# Shaping a nanobody against phosphopantetheine adenylyltransferase

The surface this nanobody covers is a stretch of β-sheet bordered by loops and helices, where aliphatic side chains lie among charged ones. It belongs to phosphopantetheine adenylyltransferase from a Candidatus Helarchaeota archaeon.

Target: MLHVVGVAGTFGPLHIGHEVLLRKAFEVGEKVLVALTTEAMLQRKELKEKIPPYDTRKEHLERFLKAEGFEGRYEIIPLDDPYGVAITLEEQEGIVTSEDTRKGAEKINKIRKERGMKPLKIFTIKLVSARDGKPISSTRMRKSEIDSEGNLKD

Starting nanobody: QVQLVESGGGLVQAGGSLRLSCAASGRPPDFYVSGWFRQAPGKEREFVAAIFVRIGITYYADSVKGRFTISRDNAKNTVYLQMNSLKPEDTAVYYCAATRPGGSAGRSPEDFDYWGQGTQVTVSS

Modelled complex:
Amino acid sequence: MLHVVGVAGTFGPLHIGHEVLLRKAFEVGEKVLVALTTEAMLQRKELKEKIPPYDTRKEHLERFLKAEGFEGRYEIIPLDDPYGVAITLEEQEGIVTSEDTRKGAEKINKIRKERGMKPLKIFTIKLVSARDGKPISSTRMRKSEIDSEGNLKD
Amino acid sequence: QVQLVESGGGLVQAGGSLRLSCAASGRPPDFYVSGWFRQAPGKEREFVAAIFVRIGITYYADSVKGRFTISRDNAKNTVYLQMNSLKPEDTAVYYCAATRPGGSAGRSPEDFDYWGQGTQVTVSS
């Protein structure tokens, strides 16, 4: 088990794919930094006006993490840029990604190397599929295509 | 309304140790990061060490790694800086600082929202 692991996302709205991602972070890391995107990061997101405010997304995350029994093992920190503390915090040892976000972690490791920092160990999970065989995503939920468990909506 | 108050500064010979304390008074918010900066005469304020208050993750300036240790006591809402193997170049005013909930985790004075008045540390040869 690594000492400090990071995981990042918008988590808006939270869905079962996010839950798998978060559980993996606590499986591989003793302490987890959950980087939550601020509005500054959301300007290019599809249907950004339907994304809940930062404080609402943080409250939903806190509710989930507490229900899982992870109290005392995490801090939710704001993410104002694609890299956050991952390129400045030498004490971070790992990062958990999904298949579609792995490239971001590889770029973080390029920057860490340029700065003389130890590379993060990258843990990548498979995307969780909805009932139609396509990945669950918050964007699809905002479009009313699926619910948080990947069931199709009319 | 919220005040950070440093204590424990003083005069010490090179190679010696000091322990600084930073207590928050009033009704402080739940800080995300608490830390220490220092400023020598004629120089800019520089980062020393910081701690994520809730989970205890720490980070340090290169110049103090291995010699200084930041820690916290949640029951007392107090942050400490243990300074060992002190050198004359550690002479400075040491400032306690903290970030608001939802604040940044960084190394620049601009990242910090709350500041103490400072405590003098003087390391003689």

Structures and outcomes alike are computed, not measured, and reflect how a structure-predicting model judges each variant's interface. Numbering is sequential along each chain and follows no antibody scheme. Each mutant is built on and compared with the baseline, the best design so far.

## Y32R/T58V/Y59K

In CDR1, Tyr32 hydrogen-bonds to target Lys58 and lies against Glu75 and Pro78. In CDR2, Thr58 grazes target Leu89 and Glu91, and Tyr59 rests on that leucine. What follows when they become arginine, valine and lysine?

Prediction: The mutant is disfavored, and the starting design remains the baseline. The model cannot place it reliably. Exchanging two aromatic rings for flexible cations may remove useful packing.

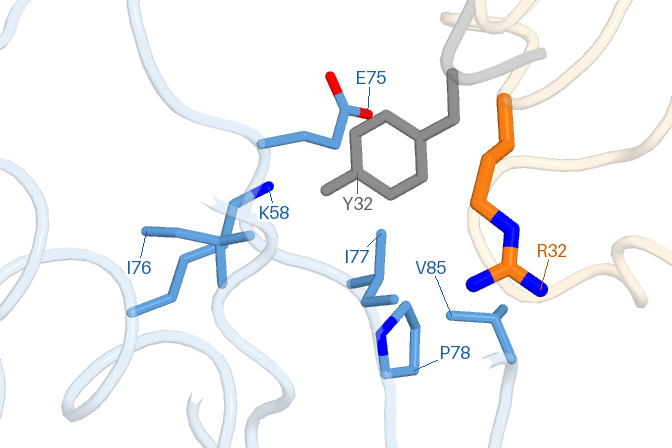
Y32R near target Lys58, Glu75 and Pro78, with the old side chain gray, the new one orange and target residues blue. Each close-up shows one of several predicted models, with close polar atoms joined by dashes; a bond that most other predictions lack is treated as absent in the text.

## F52I/I55S/Y59R

Within CDR2, Phe52 contacts target Leu33, and Tyr59 target Leu89. Binder Ile55 lies against target Tyr74 and Glu75, with a backbone hydrogen bond to Lys31. How does the loop fare with all three replaced?

Prediction: It comes out behind, with no dependable binding geometry. Smaller side chains at 52 and 55 plausibly cover the target's strands less well.

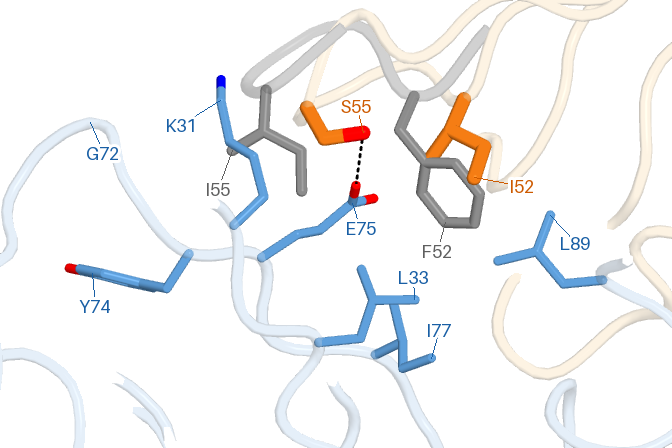
I55S and F52I beside target Lys31, Leu33, Tyr74 and Glu75.

## Y32N/T58K

Binder Tyr32, which touches target Lys58, Glu75 and Pro78, shrinks to asparagine. Binder Thr58, at the fringe of target Leu89 and Glu91, becomes lysine. What is the net effect?

Prediction: The modelled interface improves, making this the baseline. Asn32 keeps contact with target Glu75, and the binder's new Lys58 forms a backbone hydrogen bond with target Glu91, although binder Ile57 leaves target Lys31. The new bond, and a positive charge near a glutamate, may outweigh the lost contacts.

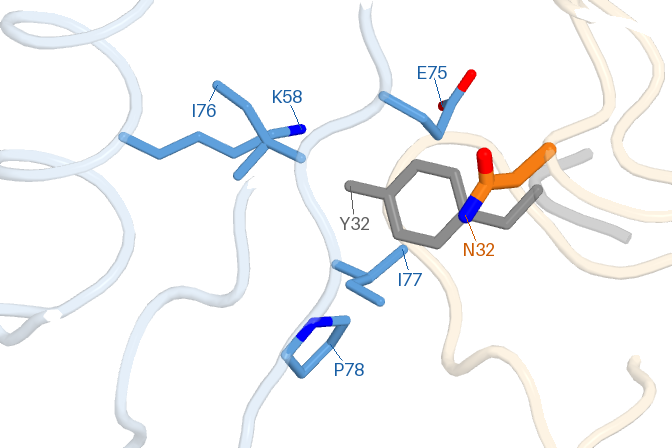
Y32N with target Lys58, Glu75 and Pro78.

## F52V/G56R

Binder Phe52 now meets target Leu33 and Glu75, while Gly56 in the same loop has no consistent partner. What do valine and arginine do here?

Prediction: The pair is predicted to be severely damaging and is dropped. No reliable pose emerges. Valine may be too short to reach target Leu33, or the CDR2 turn may need glycine's flexibility.

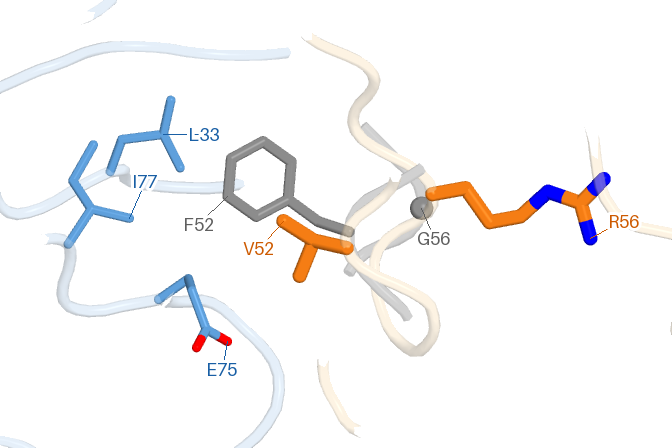
F52V and G56R near target Leu33, Glu75 and Ile77.

## N32Y/I57L/K58A

Binder Asn32 touches target Glu75, and binder Ile57 sits among target Val4, Leu33, Leu89 and Glu91. The binder's Lys58 has its backbone bond to that last glutamate. How do tyrosine, leucine and alanine compare?

Prediction: Predicted affinity falls steeply, so the baseline stands. The placement is too uncertain to read contacts from. Losing the lysine near target Glu91 could contribute, but its effect is not isolated.

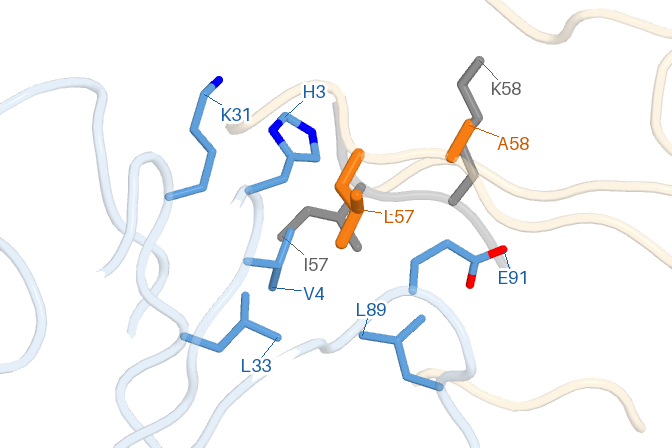
I57L and K58A with target Val4, Leu33, Leu89 and Glu91.

## I55R/I57V/G102D

Binder Ile55 lies against target Lys31, Arg73, Tyr74 and Glu75, and Ile57 against target Val4, Leu33, Leu89 and Glu91. In CDR3, Gly102 skims target Lys58 and Pro78. What happens with two new charges and a shorter residue 57?

Prediction: The calculation strongly disfavors this mutant and finds no convincing pose. Arginine at 55 may be repelled by target Lys31 and Arg73.

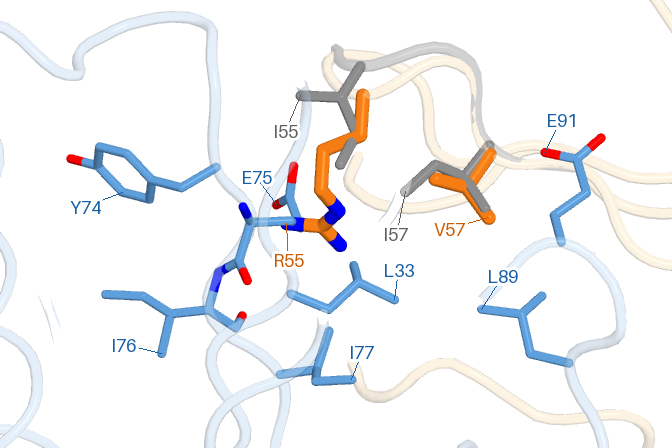
I55R and I57V, laid onto the earlier design's pose, near target Leu33, Tyr74, Glu75 and Leu89.

## I55R/G103P

Arginine again replaces binder Ile55 beside target Lys31 and Arg73. This time proline replaces CDR3's Gly103, which brushes target Pro78. How does this pairing fare?

Prediction: It comes out far behind, again without a trustworthy pose. The shared arginine becomes a stronger suspect, though proline could also distort CDR3.

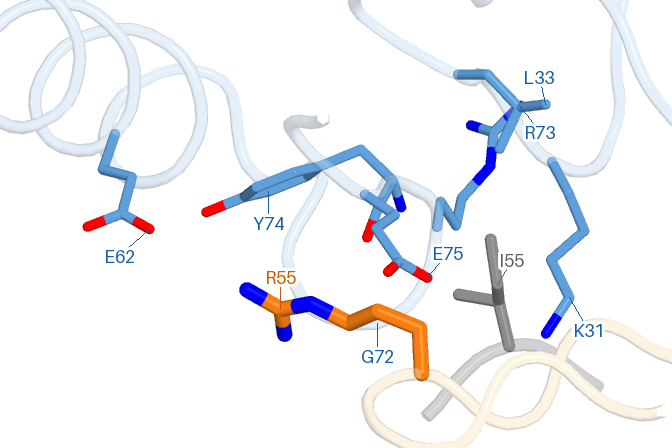
I55R among target Lys31, Arg73, Tyr74 and Glu75.

## I55L/G56F/Y59R

Binder Ile55, against target Lys31 and Arg73 through Glu75, becomes its isomer leucine. The unengaged Gly56 becomes phenylalanine, and Tyr59, on target Leu89, becomes arginine. Which way does the interface move?

Prediction: The modelled interface deteriorates, and the baseline is kept. Leu55 retains those neighbors and makes backbone hydrogen bonds with target Lys31 and Glu75. Arg59 still touches target Leu89 and hydrogen-bonds to Thr88, while binder Phe56 finds no steady partner. These contacts do not explain the decline; strain from losing glycine is one possibility.

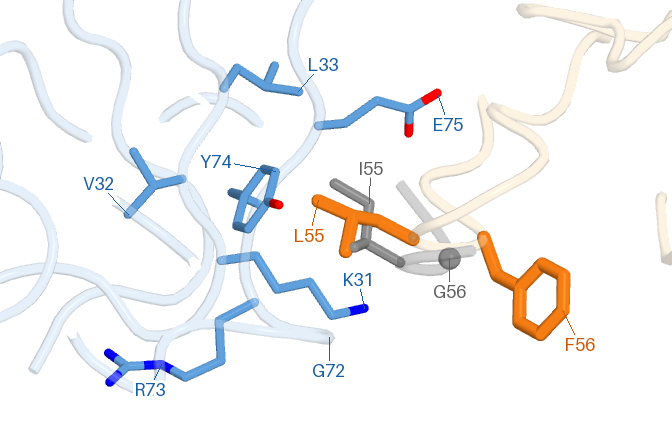
I55L and G56F beside target Lys31, Arg73, Tyr74 and Glu75.

## V53L/P101G/G106L

Val53 in CDR2 and Pro101 and Gly106 in CDR3 make no lasting contact with the target. What comes of leucine, glycine and leucine in their places?

Prediction: Predicted affinity rises sharply, and all three replacements enter the baseline. The nanobody shifts: Leu106 settles on target Val85, while Leu53 and Gly101 lightly touch target Glu75 and Pro78, respectively. Binder Asn32 gains a hydrogen bond to the backbone of target Ile76, Phe52 reaches target Leu89, and Arg54 adds a backbone bond with target Glu75. Binder Ile57 leaves target Leu33 and Leu89. A new hydrophobic contact and a freer CDR3 may together allow better seating.

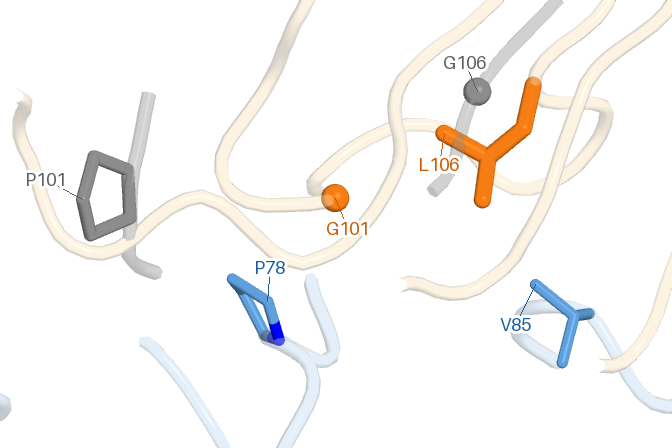
G106L and P101G with target Pro78 and Val85.

## R100P/G101I/G103P

In CDR3, Arg100 and Gly101 just reach target Pro78, and Gly103 grazes target Asp80 and Val85. What do two prolines and an isoleucine do to this stretch?

Prediction: The set is predicted to be highly damaging and is discarded. Ile101 rests on target Pro78, Pro103 skims target Asp80, and Pro100 has no stable contact. Binder Arg54 loses a salt bridge with target Glu75, and binder Ile57 trades target His3 for Leu33. A stiffened CDR3 may disturb the wider fit.

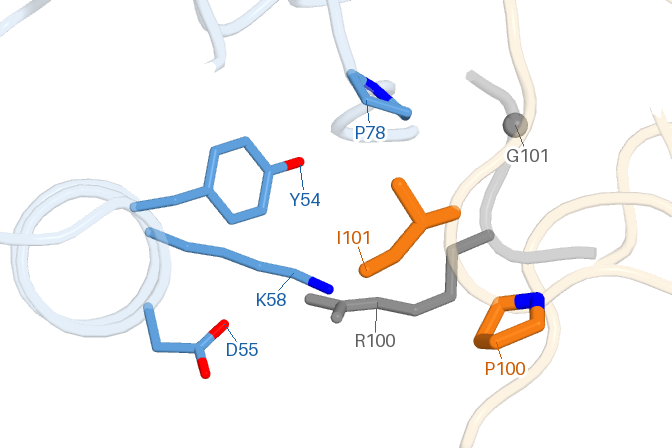
R100P and G101I near target Tyr54, Asp55, Lys58 and Pro78.

## F52M/A105F

Binder Phe52 now nestles among target Leu33, Glu75, Ile77 and Leu89, while CDR3's Ala105 brushes target Thr88. What if they become methionine and phenylalanine?

Prediction: The modelled interface deteriorates greatly, and neither is kept. Phe105 lies against target Thr88, but Met52 holds only target Leu33 and Leu89, and binder Ile57 loses target His3. The ring at 52 probably fills this patch better than a flexible chain, consistent with the isoleucine and valine mutants.

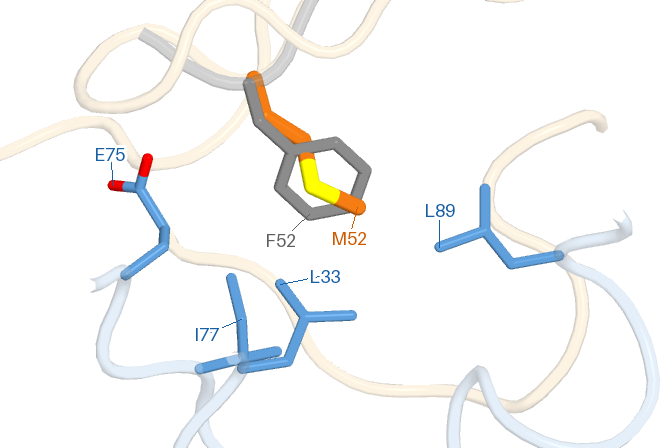
F52M amid target Leu33, Glu75, Ile77 and Leu89.

## N32Y/I57L/R100A

Binder Asn32 touches target Glu75 and Ile77 and hydrogen-bonds to the Ile76 backbone. Binder Ile57 contacts target His3, Val4 and Glu91, and Arg100 grazes target Pro78. How do tyrosine, leucine and alanine fare in this setting?

Prediction: This mutant comes out ahead and becomes the baseline. Tyr32 spans target Glu75, Ile77 and Pro78, Leu57 meets target Val4, Leu89 and Glu91, and Ala100 remains marginal. Binder Arg54 loses its salt bridge to target Glu75, and Ile55 its contact with target Leu33. Broader aromatic packing may compensate. N32Y and I57L were strongly disfavored alongside K58A, so their value seems to depend on the pose or the accompanying replacement.

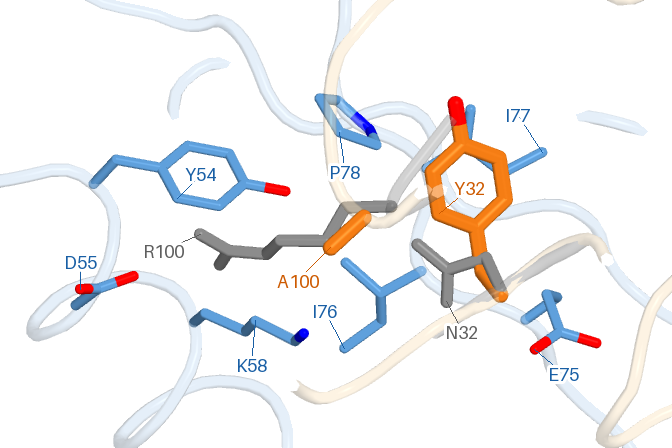
N32Y and R100A with target Lys58, Glu75, Ile77 and Pro78.

## L57V/G102P/S104G

Binder Leu57 touches target Val4, Leu89 and Glu91. In CDR3, Gly102 skims target Pro78 and Asp80, while Ser104 lies on target Gly84 with a backbone hydrogen bond to Thr88. What results from trimming two side chains and adding a proline?

Prediction: The replacements are predicted to be tolerated, with no clear change, and the baseline stays. Val57 loses target Leu89 and Gly104 makes only glancing contacts, but Pro102 presses against target Pro78 and Asp80. Binder Ile55 gains a backbone bond to target Lys31 and contact with Leu33, and framework Lys65 forms a salt bridge with target Glu90. Gains and losses appear to cancel.

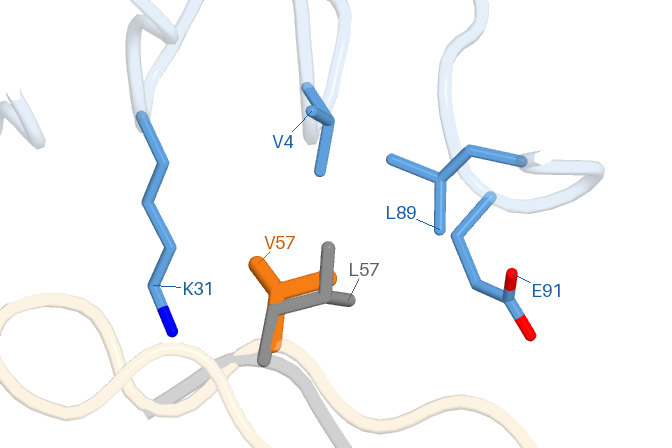
L57V near target Val4, Leu89 and Glu91.

## G101D/G103Q

Binder Gly101 lightly touches target Pro78, as Gly103 does target Asp80 and Val85. What do polar side chains bring to these CDR3 positions?

Prediction: Predicted affinity falls, so both glycines remain. Gln103 meets target Asp80, and Asp101 only grazes target Pro78. Backbone hydrogen bonds disappear between binder Leu53 and target Glu75, and between binder Ser104 and target Thr88. The glycines may permit a loop shape that supports those bonds.

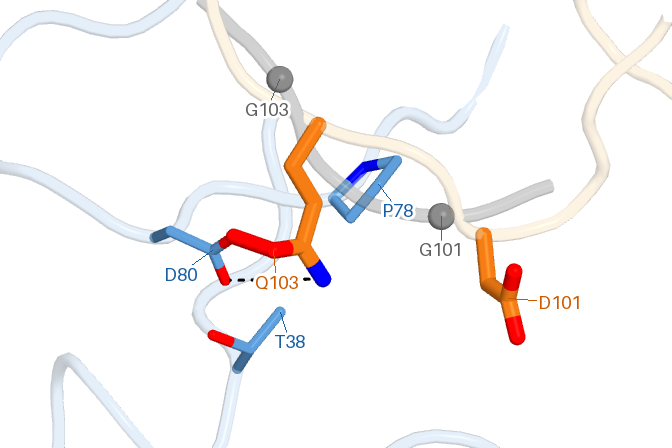
G103Q and G101D beside target Thr38, Pro78 and Asp80.

## A105D/D111E

In CDR3, Ala105 sits at the edge of target Thr88, and Asp111 has no regular partner on the target. What follows from adding one acidic side chain and lengthening another?

Prediction: The pair is favored by the calculation and is kept. Asp105 lies against target Thr88, Glu111 stays unengaged, and binder Leu57 loses target Leu89. Closer contact with the threonine may help, although neither replacement is tested alone.

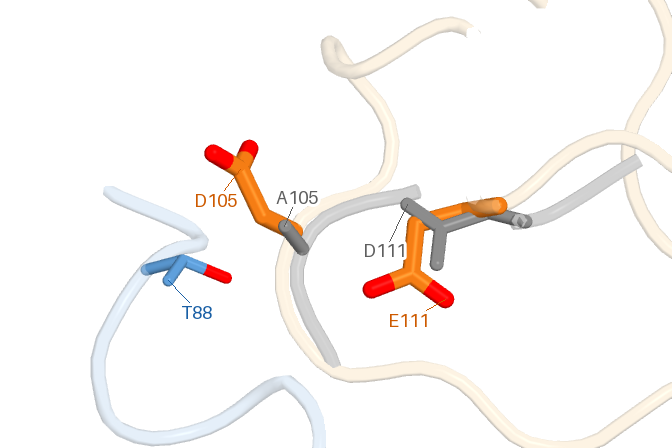
A105D and D111E with target Thr88.

## The design carrying V53L/I57L/T58K/R100A/P101G/A105D/G106L/D111E

This last baseline is the best design overall. It comes out far ahead of the start in the prediction, with a confidently modelled interface.

Final nanobody: QVQLVESGGGLVQAGGSLRLSCAASGRPPDFYVSGWFRQAPGKEREFVAAIFLRIGLKYYADSVKGRFTISRDNAKNTVYLQMNSLKPEDTAVYYCAATAGGGSDLRSPEEFDYWGQGTQVTVSS

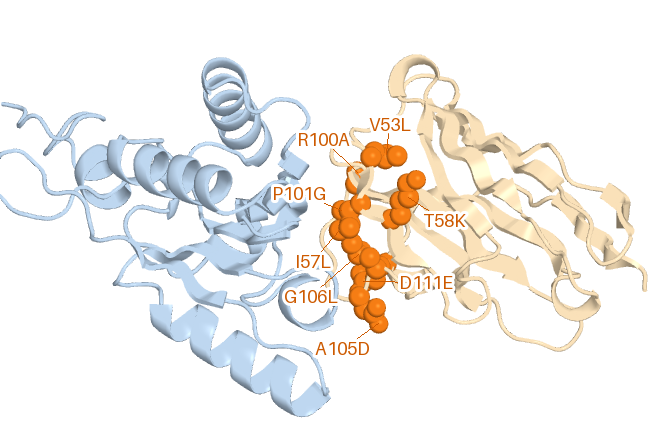
The whole final complex, with the target pale blue, the binder pale orange and side chains that differ from the start as orange spheres.

## What this target wants from a binder

The predictions favor hydrophobic cover over the target's strands. Binder position 52 suits phenylalanine, set against target Leu33, Ile77 and Leu89. Position 55 suits isoleucine beside target Lys31, Arg73 and Tyr74, and position 57 an aliphatic residue near target Val4. In the final pose, binder Tyr32 covers target Ile77 and Pro78, though asparagine serves in earlier baselines.

Target Glu75 is the modelled polar anchor, making backbone hydrogen bonds with binder residues 53 to 55 and, in the final design, a salt bridge with Arg54. Binder Asp30 pairs with target Lys58. In CDR3, the favored arrangement puts Leu106 on target Val85, and Ser104 and Asp105 at target Thr88.

The calculation disfavors mutants that remove the binder's Phe52, Gly56 or Tyr59, put arginine or serine at 55, exchange its Lys58 for alanine, or replace Gly101 and Gly103 together. Because every mutant combines replacements, these preferences are inferences, best applied with the surrounding pose in mind.